The target is the tRNA threonylcarbamoyladenosine biosynthesis protein TsaE from Carboxydocella.

Target sequence: MWQIVSNSPETTALLGEWLGQAAEAGLIVFLQGDLGAGKTHFAQGVARGLGITEPVNSPTFTIINEYRGRLPFYHMDLYRLTEPEEGLMLGIEEYWYGDGVSLVEWPERLEEYWPTHFLQVEIQYGTEENQRYITVTAFGALPARVLACWRQKGEEHGFTGN

Starting minibinder: LKVSDIEVESKEIDSGKVTVIKPSDVTITILKETEKKALLEIEFHGTKFPKALKYMYRIKLIVPVTGKIQKQTIEWRNNN

This is the structural model for those sequences.
């Protein structure tokens, strides 16, 4: 478990950028947090770390947006799913077990289909206006390896979270 | 549901500017269909899109099966 305090949207985006730089093919990132918590800033960071310089908007209505960066980047928002069979209809497993990086917002909509390997990133409001608590948990060998690299990049830039 | 029932447009959020996307600039595929819902895949071709869509090449979405013309709006925001 790695816990980080971010005091600005810019820092939240930088953390995302360092993750994008550390990402390996097949990485699945579950991104959780309330509306306005900073998920969009984090996602824009991850895309930038993958070399995608265009703005990345939440795919709430499109559900899955596919980008070509350093790795394929699959940005998903499962908020609108009302039944598990819609996940199967979308072919979500082809992305999760494929060769790209999946960033999944509202992953709990498909909890019964969760893989055994993923990074869980939770963004919660802190006690001050721009403050966020970011909690990261790695499940599986690939996510654990990426987390180690991600923490090292953060430490190189002065971040020493828990 | 037929591909000819689907129109695609691009909307820049801050200005509200809408650009109609020509059929020749996209490939629309109905990947799966039930009585009520269809899975659409929309693939973008070329560099005629705003800069904000340079790296995004494909989307997938679930739409209702209504028998009417459906307009699919792809929203984007100029960042920077």
């Amino acid at each position: 478990m790695w816990q980080i305090v971010s005091n600005s949207p810019e820092t939240t985006a930088l953390l995302g950028e360092w993750l994008g730089q550390a990402a390996e093919a097949g990485l699945i990132v579950f991104l959780q947090g309330d509306l306005g918590a900073g998920k969009t800033h984090f996602a824009q960071g991850v895309a930038r770390g993958l070399g995608i310089t265009e703005p990345v908007n939440s795919p709430t209505f499109t559900i899955i947006n596919e980008y070509r960066g350093r790795l394929p980047f699959y940005h998903m928002d499962l908020y609108r799913l009302t039944e598990p069979e819609e996940g199967l209809m979308l072919g979500i497993e082809e992305y999760w077990y494929g060769d790209g990086v999946s960033l999944v917002e509202w992953p709990e909509r498909l909890e019964e289909y969760w893989p055994t390997h993923f990074l869980q990133v939770e963004i919660q409001y802190g006690t001050e206006e721009n403050q966020r608590y970011i909690t990261v948990t790695a499940f599986g060998a690939l996510p654990a390896r990426v987390l180690a690299c991600w923490r090292q990049k953060g430490e190189e830039h002065g971040f020493t979270g828990n | 549901l037929k591909v000819s029932d689907i129109e695609v447009e691009s909307k820049e959020i801050d200005s509200g500017k809408v650009t109609v996307i020509k059929p020749s600039d996209v490939t629309i595929t109905i990947l799966k269909e039930t009585e009520k819902k269809a899975l659409l895949e929309i693939e973008f071709h070329g560099t005629k899109f705003p800069k904000a869509l340079k790296y995004m090449y494909r989307i997938k979405l679930i739409v209702p099966v209504t028998g009417k013309i459906q307009k699919q709006t792809i929203e984007w925001r100029n960042n920077n």

All structures and changes in binding described here are predictions from a computational model, not measurements.

## Step 1: position 39

The binder edit Leu39→Val is predicted to improve binding. Valine, on strand 4, keeps leucine's contacts with the target's helical residues Met89 and Leu90, and binder Lys60 gains packing against target Ile64. The shorter side chain may let the neighboring strand settle closer. This variant becomes the current lead.

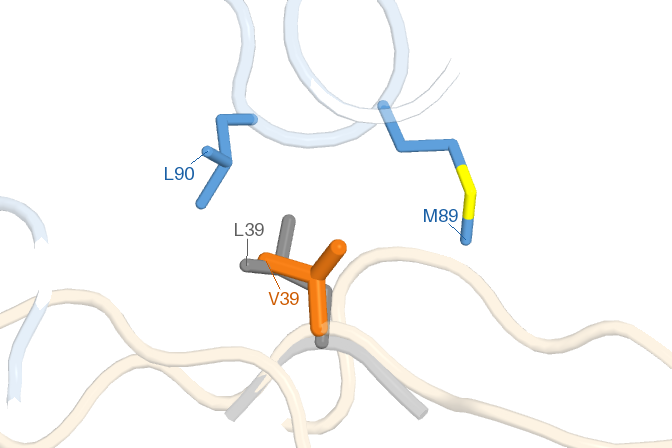
Leu39→Val beside target Met89 and Leu90, with the old side chain in gray, the new one in orange and target residues in blue. The close-ups each come from a single predicted structure, whose polar contacts are dashed; the text counts only contacts that most of the models share.

## Step 2: positions 32, 56 and 57

With Lys32→Asp, Met56→Leu and Tyr57→Lys, the design is expected to be a much stronger binder. Asp32, on strand 3, still touches target Met89. Loop residue 56 stays against target Tyr67, leaves Asn65 and moves its backbone hydrogen bond from Glu54 to Arg68. Lys57, on strand 5, keeps the backbone pairing with target Glu66, whose charge it complements, but gives up tyrosine's side-chain hydrogen bond there and its contact with Tyr67.

Binder Phe44 and Lys60 gain backbone hydrogen bonds with target Arg68 and Ile63, respectively, and binder Ile59 reaches target Pro59. Better strand pairing may outweigh the loss of the Val39 contact with target Leu90 and the Lys60 salt bridge to target Glu94. No single edit can be credited, and all three carry forward.

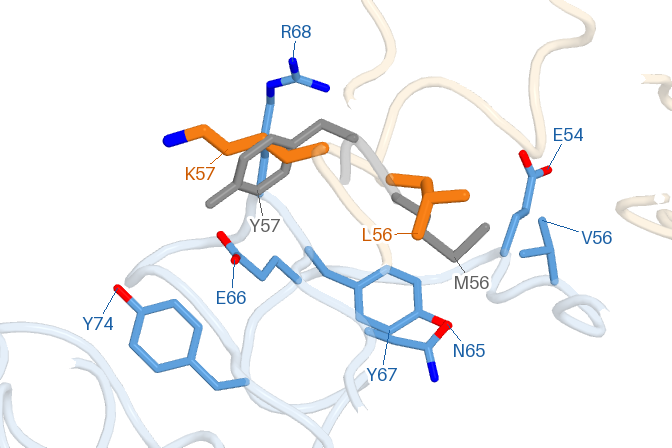
Tyr57→Lys and Met56→Leu near target Asn65, Glu66, Tyr67 and Arg68.

## Step 3: position 72

Gln72→Phe, on binder strand 6, is strongly disfavored by the calculation. Glutamine rests against target Pro59, whereas the ring only grazes Phe61. Binder Ile59 and Leu61 also lose Pro59, and binder Ile62 loses its backbone pairing with target Phe61. In this setting the larger side chain appears to unseat the target loop, and the edit is dropped.

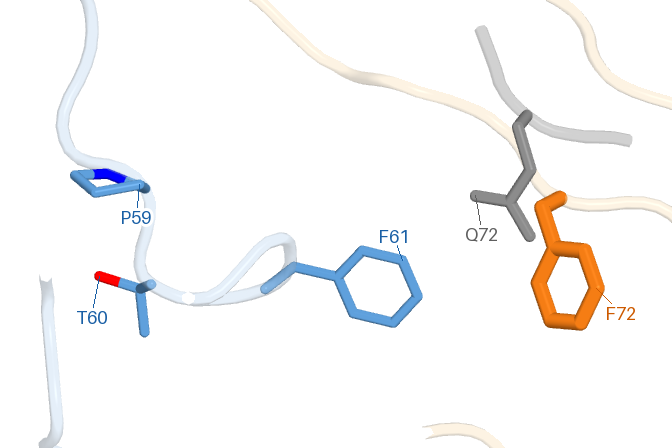
Gln72→Phe beside target Pro59, Thr60 and Phe61.

## Step 4: positions 51, 55, 59 and 75

The combination of Lys51→Arg, Tyr55→Thr, Ile59→Asn and Glu75→His is predicted to impair binding severely. The model cannot place this variant reliably, so only the old contacts are informative. On the binder's helix, Lys51 forms a salt bridge with target Glu54, and Tyr55 touches Ile52 and Glu54 while hydrogen-bonding to Thr53 and Arg68. Binder Ile59 lies against target Pro59, Thr62 and Asn65, and binder Glu75 pairs with target Asn57. Replacing aromatic and aliphatic bulk with small polar groups is a plausible cause, though unproven. The current lead stands.

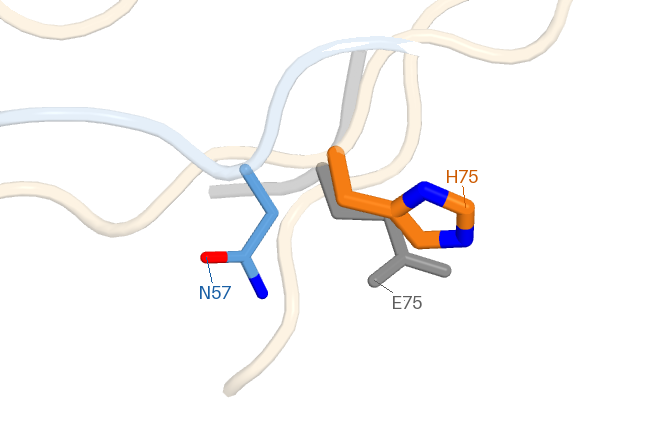
Glu75→His near target Asn57, with the variant laid onto the earlier design's pose.

## Step 5: position 61

Leu61→Met is predicted to be neutral. Both side chains reach from binder strand 5 to target Pro59, Phe61 and Thr62. Their similar size and hydrophobicity probably make them interchangeable against this loop. The current lead keeps leucine.

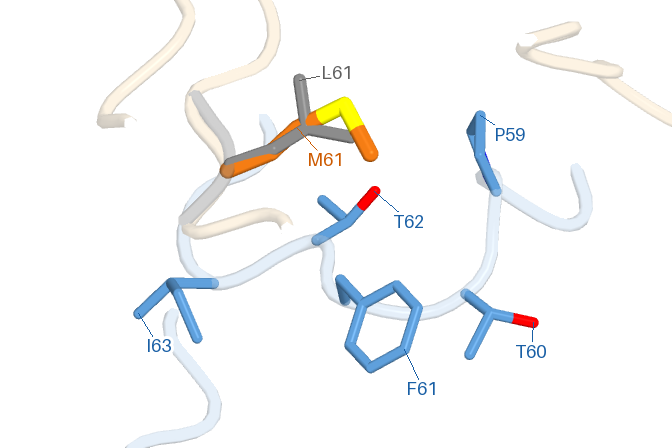
Leu61→Met against the target stretch from Pro59 to Ile63.

## Step 6: positions 31, 61 and 75

A design carrying Leu31→Asp, Leu61→Ser and Glu75→Ile is predicted to bind far more weakly. Binder position 31, on strand 3, loses its faint contact with target Met89. Ser61 only brushes the loop that leucine covers, and Ile75, on strand 6, lacks glutamate's hydrogen bonds with target Asn57. Binder Lys60 also loses its pairing with target Ile63. Unlike methionine, serine is probably too small and polar for position 61, although the other edits may share the cost. None is kept.

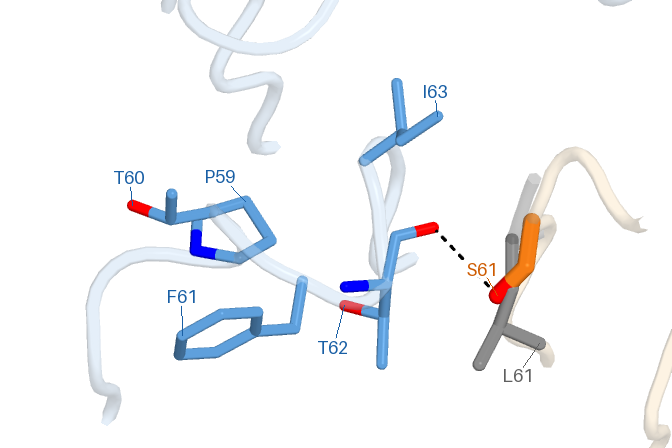
Leu61→Ser beside target Pro59, Phe61, Thr62 and their neighbors.

## Step 7: positions 56, 58 and 63

Leu56→Glu, Arg58→Phe and Val63→Asn together are predicted to be highly deleterious. No dependable bound arrangement emerges. In the current lead, Leu56 and Val63 offer nonpolar surfaces to target Tyr67 and Phe61, respectively, and Arg58 forms a salt bridge with target Glu66. The edits put polar groups against aromatic rings and remove the acid's partner, any of which could matter. The variant is discarded.

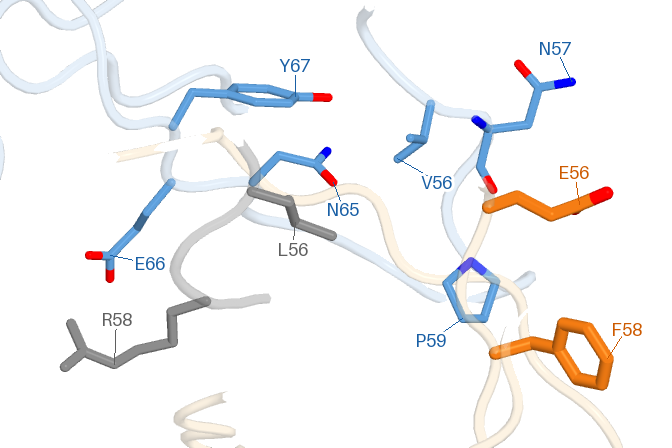
Leu56→Glu and Arg58→Phe near target Val56, Asn65, Glu66 and Tyr67, with the variant laid onto the earlier design's pose.

## Step 8: position 68

Lys68→Glu is predicted to leave binding essentially unchanged. This binder loop position makes no lasting contact with the target in either form, which probably explains why a charge reversal is tolerated. Lysine stays.

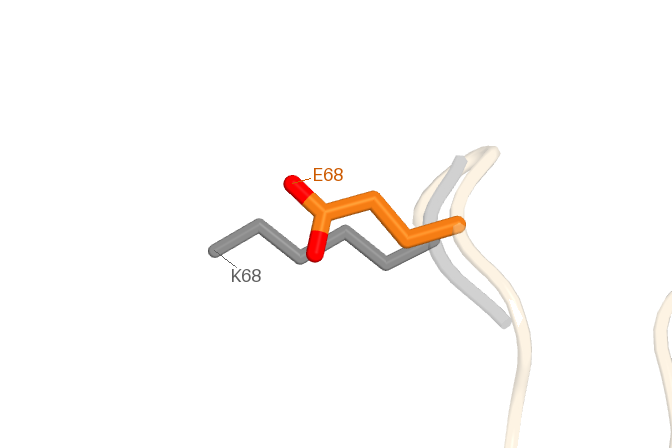
Lys68→Glu, with no target residue close enough to be drawn.

## Step 9: positions 37, 58, 75 and 79

The set Lys37→Ser, Arg58→Lys, Glu75→Leu and Asn79→Glu is expected to give a much weaker binder. Ser37, on strand 4, loses the salt bridge to target Glu86. Lys58 keeps its backbone pairing with target Glu66 but loses the salt bridge despite remaining positive. Leu75 gives up the hydrogen bonds with target Asn57. In a binder loop, Glu79 replaces a hydrogen bond to target Glu54 with a nearby like charge. Together these suggest a poorer match to the target's acidic and polar groups, and the current lead is retained.

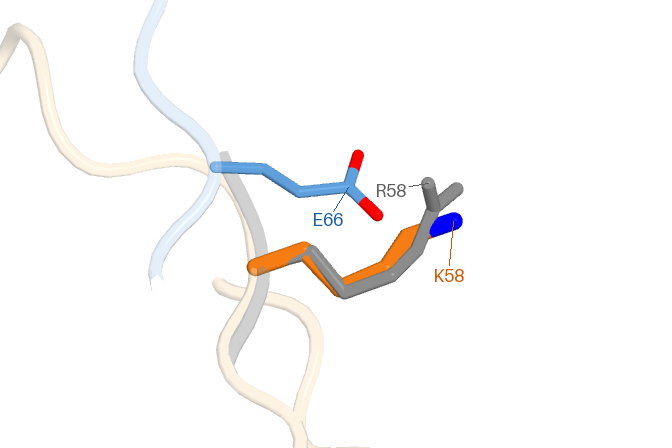
Arg58→Lys beside target Glu66.

## Step 10: positions 26, 48, 61 and 72

Val26→Ile, Lys48→Asn, Leu61→Met and Gln72→Phe are jointly favored by the calculation. Binder positions 26, on strand 3, and 48, in a loop, make no persistent target contact before or after. Met61 preserves leucine's contacts, and Phe72 now holds the contact with target Pro59. Binder Tyr55 gains a hydrogen bond to the backbone of target Gly51, and binder Leu56 reaches target Val56.

Alone, Leu61→Met is predicted to be neutral and Gln72→Phe highly deleterious, so context matters. Flexible methionine may accommodate the ring, or the other edits may adjust the fold, but the contacts do not settle this. All four edits enter the current lead.

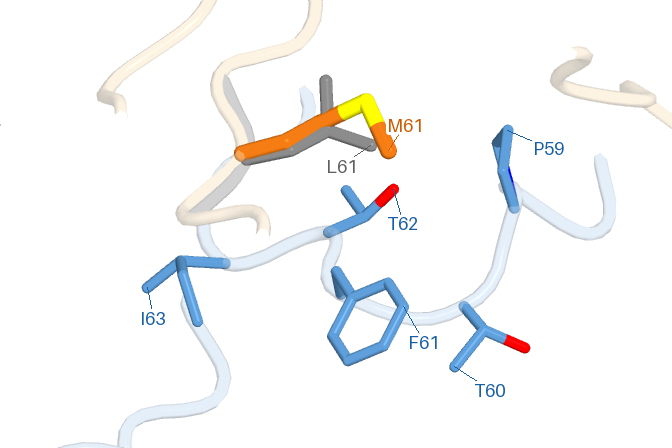
Leu61→Met next to target Pro59, Thr60, Phe61, Thr62 and Ile63.

## Step 11: position 44

Phe44→Ala, on binder strand 4, is predicted to weaken binding sharply. Its backbone hydrogen bond to target Arg68 disappears, as does that of binder Lys54, and binder Tyr55 loses its bonds to target Gly51 and Thr53. Alanine has the same backbone groups, so the ring probably serves to hold this region and the binder's helix in position. Phenylalanine stays.

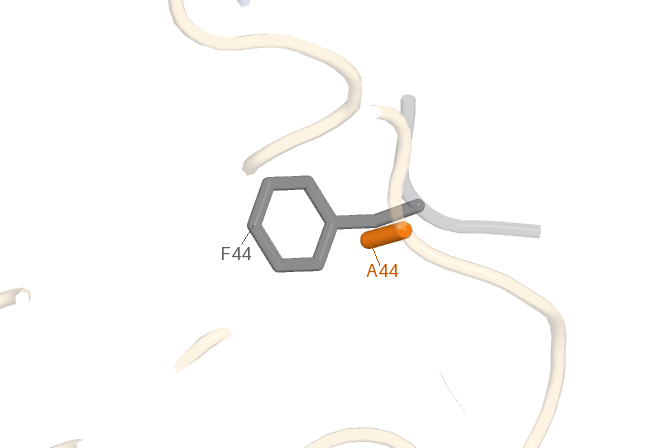
Phe44→Ala, with no target residue near enough to be shown.

## Step 12: positions 13, 54 and 75

The calculation strongly disfavors Ile13→Leu, Lys54→Pro and Glu75→Asn as a group. Binder loop residue 13 loses a marginal contact with target Asn57, while Asn75 keeps the backbone pairing there. Pro54 loses the backbone hydrogen bond to target Arg68, and neighboring Tyr55 again releases target Gly51 and Thr53. Proline may distort the binder's helix, though its effect is not isolated. These edits are dropped.

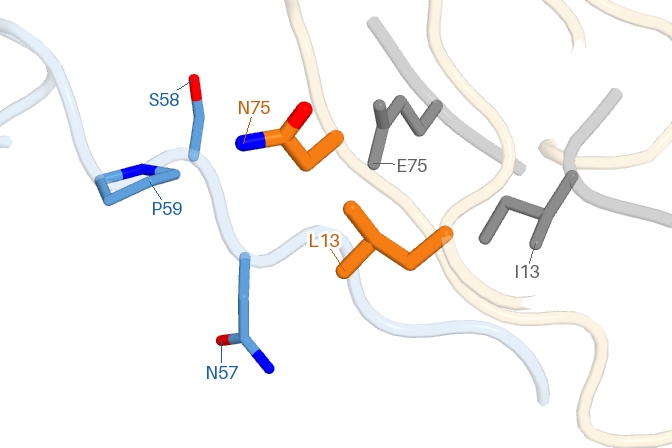
Glu75→Asn and Ile13→Leu near target Asn57, Ser58 and Pro59.

## Step 13: position 74

With Ile74→Tyr, the design is predicted to bind more weakly. Isoleucine, on binder strand 6, fits against target Val56 and Pro59, whereas tyrosine contacts Thr62 instead. Binder Lys54 and Tyr55 lose their hydrogen bonds to target Arg68 and Gly51, respectively. The site seems better suited to a compact aliphatic side chain, and isoleucine remains.

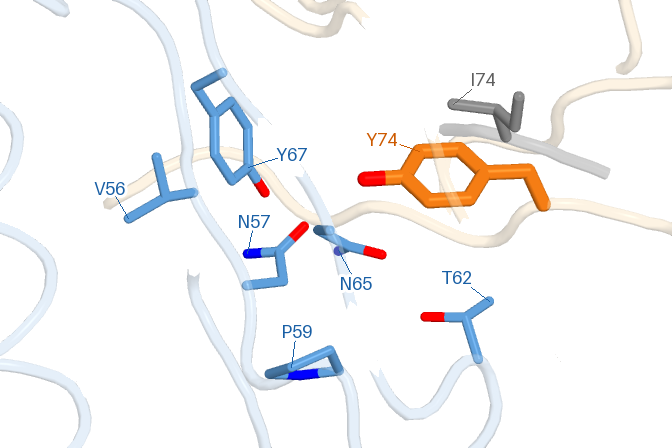
Ile74→Tyr among target Val56, Pro59, Thr62 and nearby residues.

## Step 14: positions 58, 61, 63 and 76

Combining Arg58→Lys, Met61→Val, Val63→Met and Trp76→Ser is predicted to impair binding greatly. Lys58 again fails to form the salt bridge with target Glu66. The shorter Val61 no longer reaches target Pro59, which binder Ile59 also loses. Met63 keeps the contact with target Phe61, and position 76, on strand 6, merely swaps a glancing contact with target Val56 for one with Pro55. The lost salt bridge and thinner cover over Pro59 are likely contributors. The current lead is unchanged.

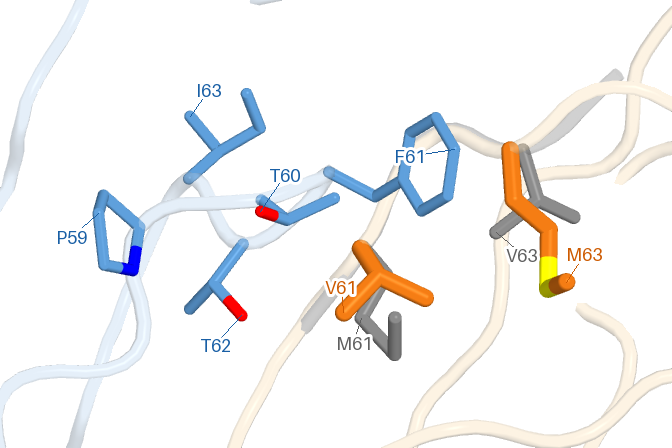
Met61→Val and Val63→Met beside target Pro59, Phe61 and Thr62.

## Step 15: position 64

Pro64→Met, on binder strand 5, is expected to make a far weaker binder. Proline rests against target Phe61, but methionine finds no stable partner. Although binder Phe72 picks up Phe61, binder Ile59 and Met61 both lose target Pro59. Proline's rigid ring may both supply a packing surface and shape the strand, and it is retained.

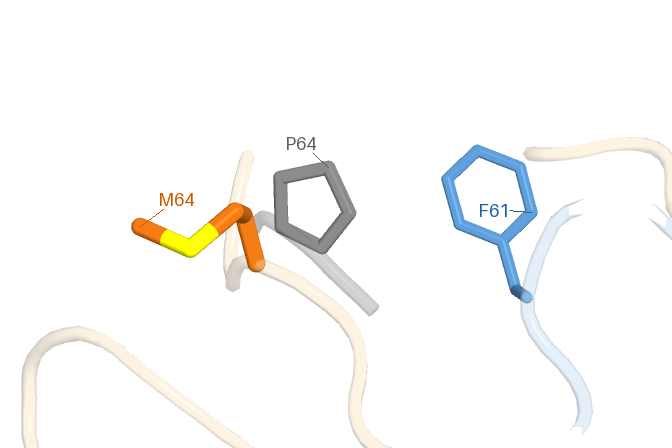
Pro64→Met beside target Phe61.

## Step 16: position 56

Leu56→Phe is predicted to be strongly deleterious. The ring keeps target Tyr67 and reaches Pro59 and Asn65, but gives up Val56 and the backbone hydrogen bond to Arg68. Binder Lys54 also loses target Arg68, and binder Tyr55 loses target Thr53. The extra bulk probably displaces this binder loop and the adjoining helix. Leucine stays.

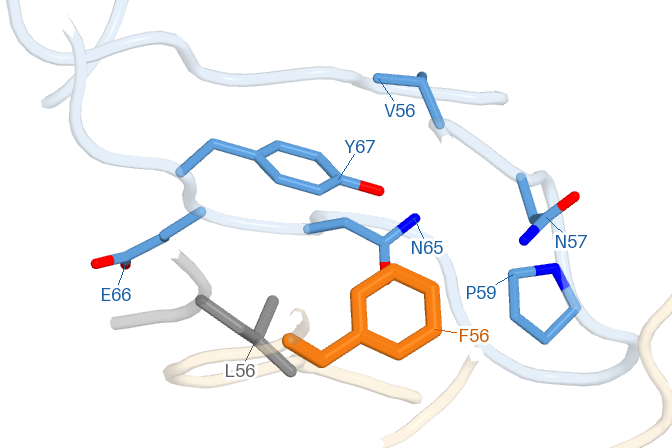
Leu56→Phe near target Val56, Pro59, Asn65 and Tyr67.

## What the predictions favor

The best design overall comes from step 10 and is predicted, with a confidently modelled interface, to bind far more tightly than the start. It carries Val26→Ile, Lys32→Asp, Leu39→Val, Lys48→Asn, Met56→Leu, Tyr57→Lys, Leu61→Met and Gln72→Phe.

Final minibinder: LKVSDIEVESKEIDSGKVTVIKPSDITITILDETEKKAVLEIEFHGTNFPKALKYLKRIKMIVPVTGKIQKFTIEWRNNN

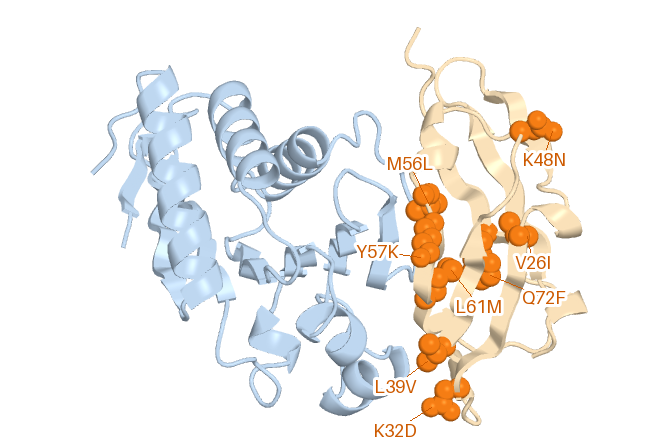
The final complex, with the target in pale blue, the binder in pale orange and side chains that differ from the start as orange spheres.

The predictions favor a binder strand, residues 57 to 62, that pairs backbone to backbone with the target from Phe61 to Glu66, supported by binder residue 75 pairing with target Asn57. The target's Val56, Pro59 and Phe61 call for fitted nonpolar side chains: Leu56, Ile59, leucine or methionine at 61, Val63, Pro64 and Ile74 on the binder. Phe72 is favored only with its accompanying edits. Binder Val39 and Ile62 cover target Met89 and Leu90, respectively.

At one end, binder Phe44, Lys54, Tyr55 and Leu56 hydrogen-bond to target Arg68, and the tyrosine also reaches Gly51 and Thr53. Binder Arg58 and Lys37 supply positive partners for target Glu66 and Glu86, while binder Lys60 hydrogen-bonds to target Leu90 and Tyr95.

The calculation disfavors aromatic rings at binder positions 56 and 74, alanine at 44 and methionine at 64. Evidence from grouped edits, which is less certain, also argues against polar replacements at the nonpolar contacts, lysine at 58, proline at 54 and an acid facing target Glu54.